# Shaping a nanobody against a bacterial UPF0251 protein

The starting design is a nanobody that sits with all three of its binding loops (CDRs) against the bacterial UPF0251 protein SAMN04487824_12715. All structures and effects described here come from computation, not from experiment.

Target sequence: MAGRKEKPRRVGIVPEYVSFSPGGLDAPRERRVQLTLDELEAIRLIDLEGLDQHQAAERMCVARATVAAVYARARHDIADALVNGKKIAIGGGSVTLAPLATRATPWPHKLEKNMTRIAVTHEDGNVFQHFGRTQSFKLYDVEDGKVVTSQVVGAGGVSHGALAGLLAENGVDVLICGGLGGGALAALQRAGVRVYGGAQGPADDAVASYLAGSMQQTDEASCDHHGHHEGGCGHGGCGH

Starting nanobody: EVQLVESGGGLVQAGGSLRLSCVASGIDLGGYRMAWYRQPPGNERDWVATIFFDRISYADSVKGRFTVSRDNAKNTLYLQMNSLEPEDTATYYCWDHFYEIWGQGTLVTVSS

This is the structural model for those sequences.
């Protein structure tokens, strides 16, 4: 038994918060429960997203019996923490992180609302060249011209036409990308997102260039690869 | 038993660079939120950076100069420190947020 490996459970989020402590206690409590990452995933899929155990097992790439066991442990430990005033500590478990394209869409909240959030269309550490087809973004939360946090997030299977809305809903102020069509540019501009196109190479370097003031804001679509020329404005009717 | 062992400290001139390592045993770093802290001589321990999977954050005093990374195959956490200043002189510790354990620390001294 000790030498046998549990099949890794696929998990769809990187949790932003990993410690939950009881409030209102007369004295500090040091007792805690561990909630493993697969236990958190089972709670998320079943209790938050409303999947049944069979659907959760498919998402987690394990047998239904495994999900039932993981879910039962998770519920017991959460109940113990709530009833007995224990800290919940999140970490560990036999897990793999889901591919970015299949991860949950809710992106991390900004630590502070006054931070500037930069999104870069992202693939394997580099600027991805086609905004409408990006499977992920790298987010950078910036304060006083310096990156405070960064994280890669999935586009969550959102339709290409809804990417501008996804960025706006998640507080993105600036997009750095390679190329984009006029419709996407117009949608981003209406959503209040400032666009910096023509970037390539490492995403971190593109952000450094932006923060250094070395990038020009894009106010005109890349019409050459769409075959349009009349008017010069970025309209969304470029054949898609 | 979970253990964290820091290394890579030393004496460096202002403007120089160092790369610190934190080797873990008894824990698979990939599943846990990890951090770097530092303790300047005669002062309290200050947070430097945190990493959990691909989520990374930095303290104001080091952003733009320090970079944290991780090599899961070697079970090792790194801190790349560039443009070092005398104020960066401290003992540097890695920290495991889940088990709440410290390494032994590695001393960095930045001379002017």
């Amino acid at each position: 038994m000790a030498g046998r490996k549990e099949k890794p459970r696929r998990v769809g989020i990187v949790p932003e918060y990993v410690s939950f402590s009881p409030g209102g206690l007369d004295a500090p409590r040091e007792r805690r429960v561990q909630l493993t990452l697969d236990e958190l995933e089972a709670i998320r899929l079943i209790d938050l997203e409303g999947l049944d155990q069979h659907q959760a097992a498919e998402r987690m790439c394990v047998a239904r019996a495994t999900v039932a066991a993981v879910y039962a442990r998770a519920r017991h430990d959460i109940a113990d923490a709530l009833v007995n005033g224990k800290k919940i500590a999140i970490g560990g478990g036999s897990v793999t992180l889901a591919p970015l394209a299949t991860r949950a869409t809710p992106w991390p909240h900004k630590l502070e609302k006054n931070m500037t959030r930069i999104a870069v269309t992202h693939e394997d550490g580099n600027v991805f060249q086609h905004f409408g087809r990006t499977q992920s973004f790298k987010l950078y939360d910036v304060e006083d011209g310096k990156v405070v946090t960064s994280q890669v997030v999935g586009a969550g299977g959102v339709s290409h036409g809804a990417l501008a809305g996804l960025l706006a809903e998640n507080g993105v102020d600036v997009l750095i990308c390679g190329g984009l069509g006029g419709g996407a540019l117009a949608a981003l501009q209406r959503a209040g997102v400032r666009v910096y196109g023509g970037a390539q190479g490492p995403a971190d370097d593109a952000v450094a260039s932006y923060l250094a003031g070395s990038m020009q804001q894009t106010d005109e679509a890349s019409c050459d690869h769409h075959g349009h020329h009349e008017g010069g404005c970025g309209h969304g009717g470029c054949g898609h | 038993e979970v253990q964290l062992v820091e290394s890579g400290g030393g004496l460096v001139q202002a403007g120089g660079s160092l790369r610190l390592s934190c080797v873990a045993s008894g824990i698979d770093l990939g599943g846990y939120r990890m951090a770097w802290y530092r303790q300047p001589p005669g002062n309290e321990r200050d947070w430097v950076a945190t990493i959990f999977f691909d989520r990374i954050s930095y303290a104001d005093s080091v952003k733009g100069r320090f970079t944290v990374s991780r090599d899961n195959a070697k079970n090792t956490l790194y801190l790349q420190m560039n443009s070092l200043e005398p104020e960066d002189t401290a003992t540097y510790y890695c920290w495991d947020h889940f088990y709440e354990i410290w390494g032994q620390g590695t001393l960095v001294t930045v001379s002017s």

Numbering runs sequentially along each chain, and residues belong to the nanobody unless marked as the target's. In CDR1, G31 and Y32 lie along target G91 and G92. In CDR2, F52 and F53 cover a hydrophobic patch of target V14, P15, V18, L37 and L97, while D54 and R55 form salt bridges with target R103 and E16. In CDR3, F98 rests on target Q34 and A89, and E100 pairs with target K87.

Each round is compared with the reference, the best design so far.

## Round 1

What would you expect G31T to do to binding? It is predicted to strengthen it. Glycine offers only a backbone hydrogen bond to target G92. Threonine keeps that bond and packs against target L37, G92 and V95, probably filling empty space, while Y32 gains a hydrogen bond to target Q34. G31T is carried forward.

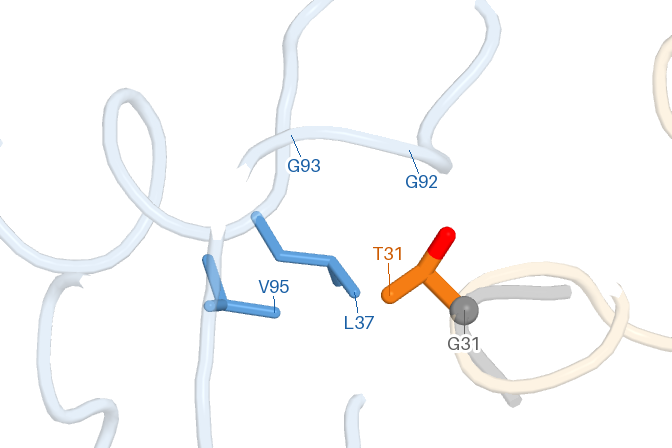
G31T, with the old residue in gray, the new in orange, and target L37, G92, G93 and V95 in blue. Dashes in these pictures mark polar contacts in a single prediction; the discussion ignores those that don't recur across predictions.

## Round 2

Should the combination Y32W, F52G and F98L be avoided? Yes, predicted binding drops sharply, and no reliable complex emerges. In the reference, Y32 hydrogen-bonds to target Q34, F52 covers the hydrophobic patch and F98 lies on target Q34 and A89. Stripping away the F52 ring may leave a cavity, but with every loop altered, no single change can be blamed.

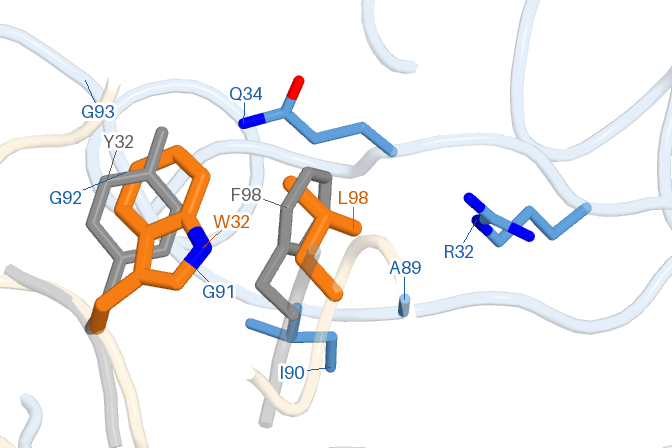
F98L and Y32W beside target R32, Q34, A89 and G91.

## Round 3

What's the verdict on Y32E, R55I and I56M? Very unfavourable: modelled binding is far weaker, with no dependable placement. Glutamate removes the ring lying on target G91 and G92, and isoleucine cannot reproduce the salt bridge from R55 to target E16. Either could matter, whereas I56 bonds to target S150 only through its backbone.

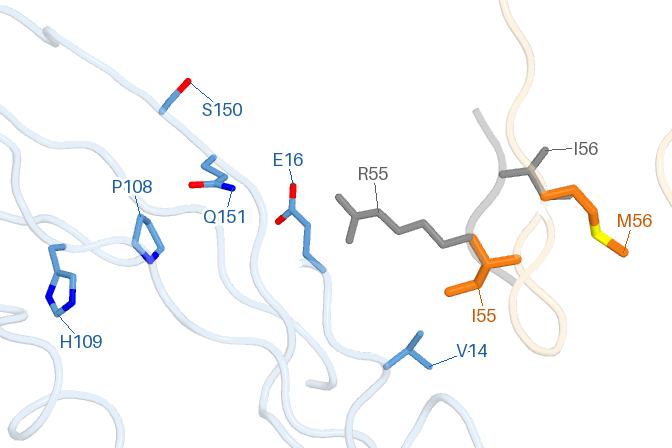
R55I and I56M near target V14, E16, S150 and Q151.

## Round 4

Does F98R with Y99S raise binding? It doesn't; predicted binding falls steeply, and the nanobody's position becomes uncertain. In CDR3, Y99 only grazes target R32, while F98 packs against target Q34 and A89. Putting a charge in place of that packed ring is a plausible cause, though the changes are not separated.

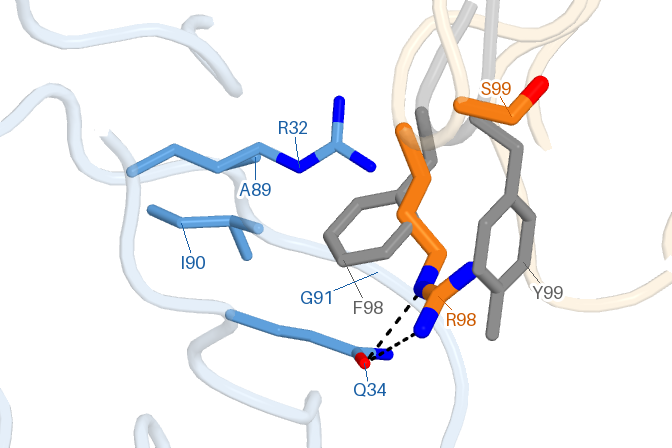
F98R and Y99S near target R32, Q34 and A89.

## Round 5

What happens to binding in the R55N variant? It is expected to stay put. Asparagine gives up the salt bridge to target E16 and the hydrogen bond to target Q151, leaning on target V14 instead. Backbone bonds to target V148 and S150 also go, while R33 gains a hydrogen bond to the backbone of target P15. Gains may offset losses, and the reference keeps R55.

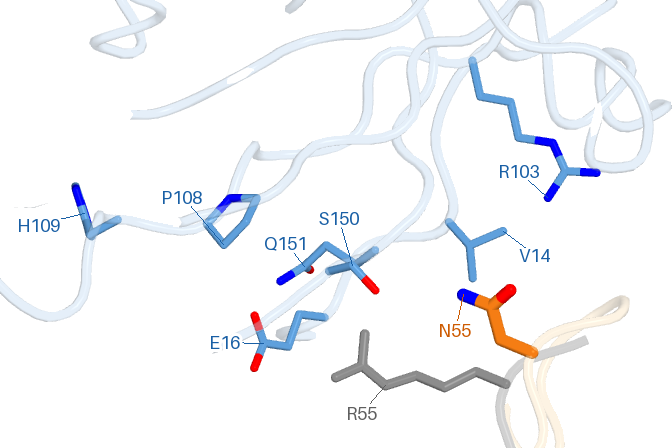
R55N among target V14, E16, S150 and Q151.

## Round 6

What would you expect from F52Y? Much weaker predicted binding, with no trustworthy pose. F52 sits against target V14, P15, V18 and L37, and tyrosine adds only a hydroxyl. This nonpolar patch probably has neither room nor a hydrogen-bond partner for it.

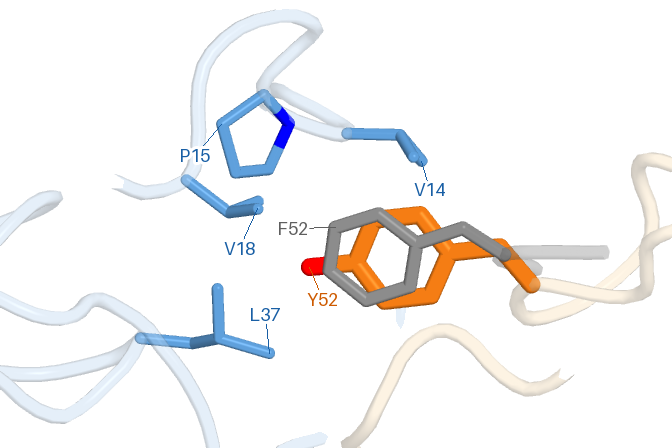
F52Y facing target V14, P15, V18 and L37.

## Round 7

Should R33S with I56N be avoided? Not necessarily; the pair is computed to be neutral. R33 packs against target V18 and bonds to the backbone of target E16, whereas serine merely brushes that valine. R55 takes over the bond while releasing target Q151, which may compensate. N56 keeps the backbone link to target S150. Neither change is adopted.

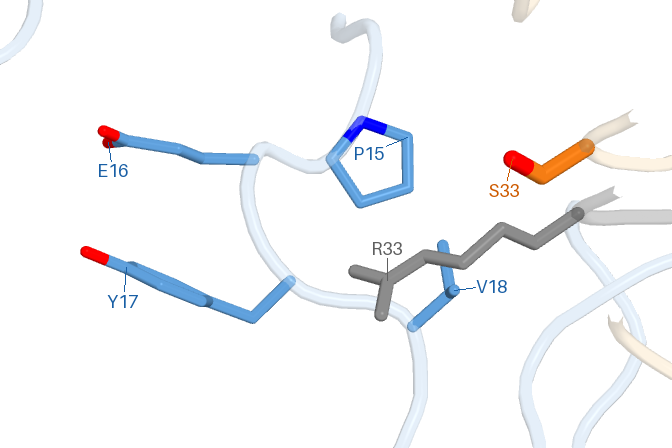
R33S beside target P15, E16, Y17 and V18.

## Round 8

What's the verdict on T31L, Y32K and R55N? Unfavourable, with far weaker predicted binding and no credible complex. R55N alone is neutral, so suspicion falls on CDR1. Leucine may be too large where T31 meets target L37 and V95, or lysine may poorly replace the flat ring on target G91 and G92.

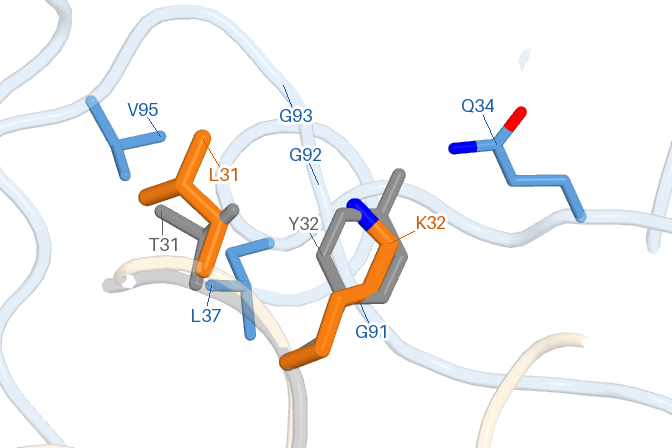
T31L and Y32K near target Q34, L37, G91, G92 and V95.

## Round 9

Does I56N alone raise binding? It doesn't; modelled binding is flat. Both residues reach target S150 through the backbone, which may be why the side chain matters little. The backbone bond from Y58 to target V148 disappears at no evident cost. The reference keeps I56.

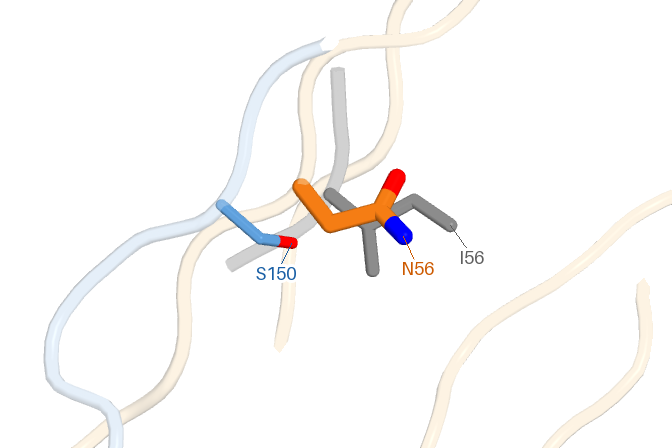
I56N next to target S150.

## Round 10

What happens to binding with F52L and F53L? It is predicted to rise a great deal. L52 stays on target V14 and P15 but leaves target V18 and L37, while L53 holds the same partners as before, target V14, L37 and L97.

D54 now also packs against target L97. R55 leaves target Q151 to lie on target V14 and bond to its backbone, and I56 releases target S150. The smaller hydrophobic side chains may let CDR2 settle more snugly onto the patch. Both changes join the reference, and the credit belongs to the pair.

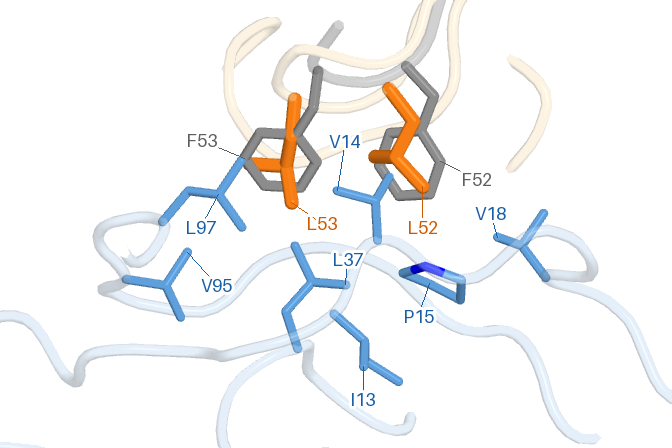
F52L and F53L against target V14, P15, V18, L37 and L97.

## Round 11

What would you expect L52G and D54N to do? They greatly weaken computed binding and leave the pose unresolved. Glycine removes the side chain touching target V14 and P15, and asparagine removes the charge that pairs with target R103. Either loss, or both, could be responsible.

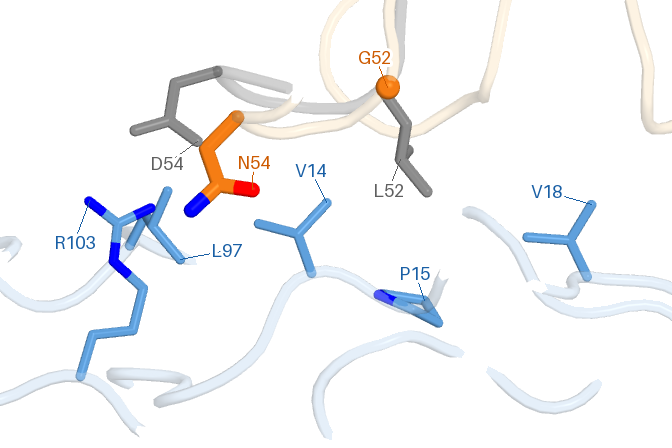
D54N and L52G, laid onto the earlier design's pose, near target V14, P15, L97 and R103.

## Round 12

Should R33P, S57K and F98V together be avoided? No, they boost predicted binding. Proline loses arginine's bond to the backbone of target E16 but packs against target I90 and G91 as well as V18. K57 forms a salt bridge with target E16, where serine had no stable contact. V98 keeps the backbone bond to target R32 and the packing on target Q34, trading target A89 and I90 for G91.

Nearby, R55 and H97 gain hydrogen bonds to the target backbone at P15 and V18, respectively. Compact side chains and an added charge pair may all help, though none is isolated. All three changes are carried forward.

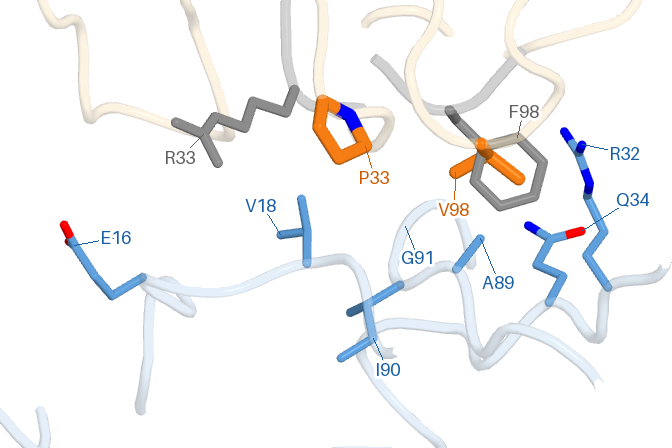
F98V and R33P near target V18, R32, Q34, I90 and G91.

## Round 13

What's the verdict on L53F, K57N and V98I? Strongly unfavourable for modelled binding. F53 touches the same residues as leucine, and I98 even adds target A89 and I90. However, N57 loses the salt bridge to target E16, Y32 its bond to target Q34, and D54 its packing on target L97. The missing charge may hurt, or the extra bulk may displace neighbouring contacts.

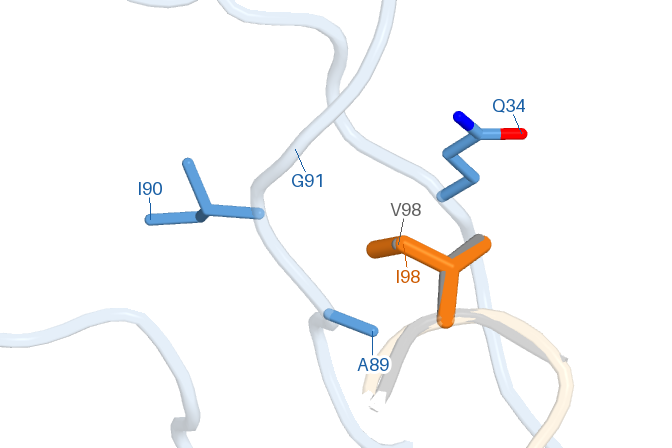
V98I, with the old binder laid onto the new pose, beside target Q34, A89, I90 and G91.

## Round 14

Do M34I, H97E and Y99F raise binding? They don't; the prediction is about level. Position 34 makes no lasting contact either way. E97 stays on target V18 but loses histidine's bond to its backbone and the contact with target S19, and P33 leaves target I90 and G91. A new backbone bond from F99 to target R32 may balance this. The reference stands.

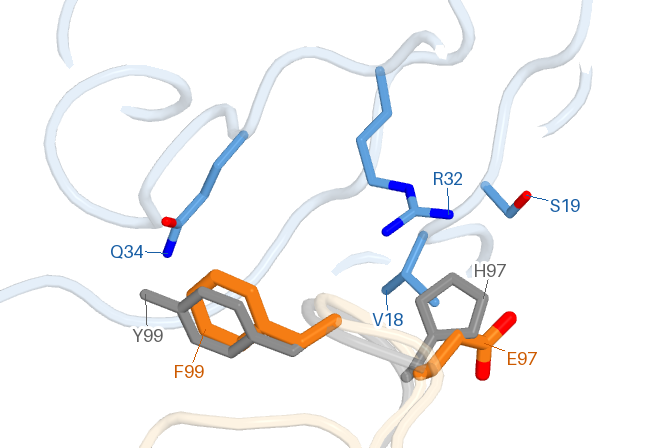
H97E and Y99F, with the old binder laid onto the new pose, near target V18, S19, R32 and Q34.

## Round 15

What happens to binding with P33F and L53V? It is expected to go down. F33 touches target V18 but loses proline's contacts with target I90 and G91. The shorter V53 retains target L97 but no longer reaches target V14 or L37. Thinner packing at either site could explain the decline.

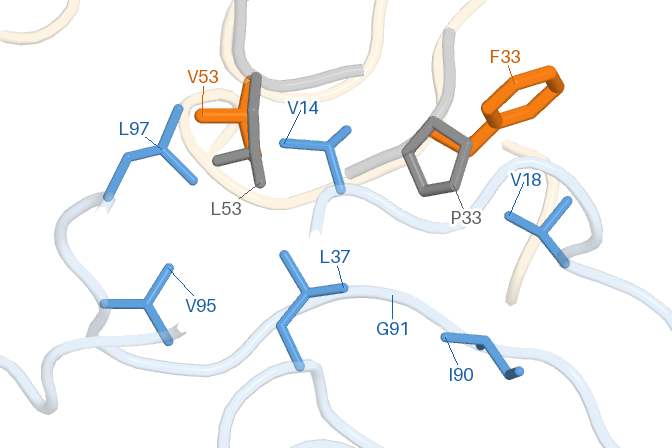
L53V and P33F near target V14, V18, L37, I90 and L97.

## Round 16

What would you expect from T31A, V98W and Y99D? A large loss of predicted binding. Alanine gives up threonine's packing on target V95 and its bond to the backbone of target G93. W98 loses the backbone bond to target R32, while position 99 remains peripheral. P33 also leaves target I90 and G91, and H97 loses its bond to target V18, perhaps because the bulky tryptophan pushes the loops away.

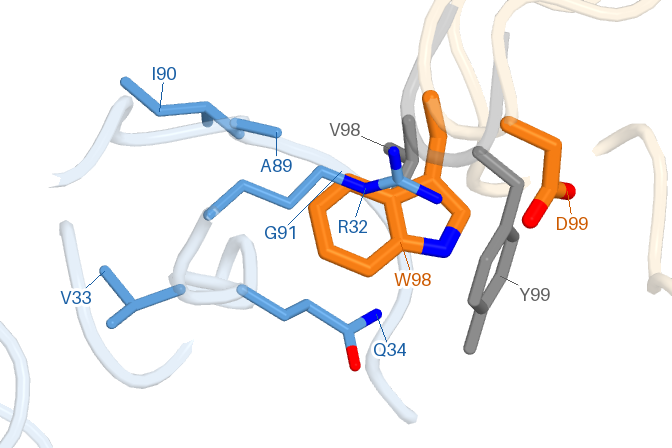
V98W and Y99D beside target R32, Q34, A89 and G91.

## Round 17

Should L29I be avoided? Not necessarily; computed binding is essentially unchanged. Neither side chain makes sustained contact with the target from this CDR1 position, so the conservative swap probably leaves the interface alone. The reference keeps L29.

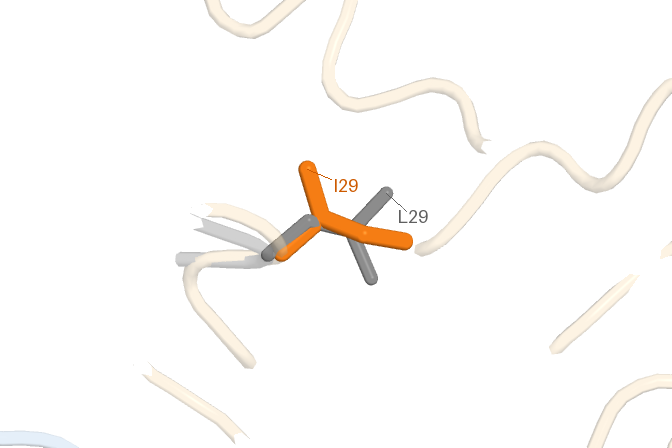
L29I, with no target residue close enough to be drawn.

## What does this target want from a binder?

The best design is that of round 12, with G31T, R33P, F52L, F53L, S57K and F98V. It is predicted to bind far better than the start, and its interface is modelled with confidence.

Final nanobody: EVQLVESGGGLVQAGGSLRLSCVASGIDLGTYPMAWYRQPPGNERDWVATILLDRIKYADSVKGRFTVSRDNAKNTLYLQMNSLEPEDTATYYCWDHVYEIWGQGTLVTVSS

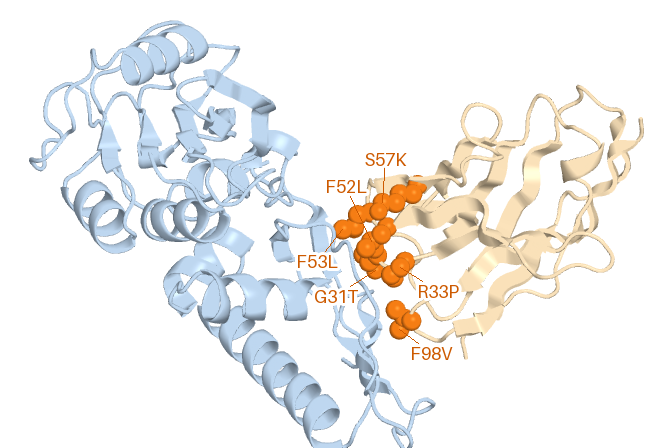
The final complex, with the target in pale blue, the binder in pale orange and side chains that differ from the start as orange spheres.

The predictions favour medium-sized hydrophobic side chains at 52 and 53, with a pair of leucines covering target V14, P15, L37 and L97. Along the target's glycine-rich loop, they favour threonine at 31, the only gain traced to a single change, and retaining tyrosine at 32. Compact proline at 33 and valine at 98 do well in combination with lysine at 57.

Complementary charges surround this packing: D54 meets target R103, R55 and K57 meet target E16, and E100 meets target K87. Their individual worth is less certain, since R55N is neutral and E100 is never varied. Positions 29, 34 and 56 tolerate the substitutions tried.

The clearest thing to avoid is tyrosine at 52. On the weaker evidence of combined changes, the predictions also disfavour glycine at 52, valine at 53, a charge at 32, arginine or tryptophan at 98, and removing the charge from D54 or K57.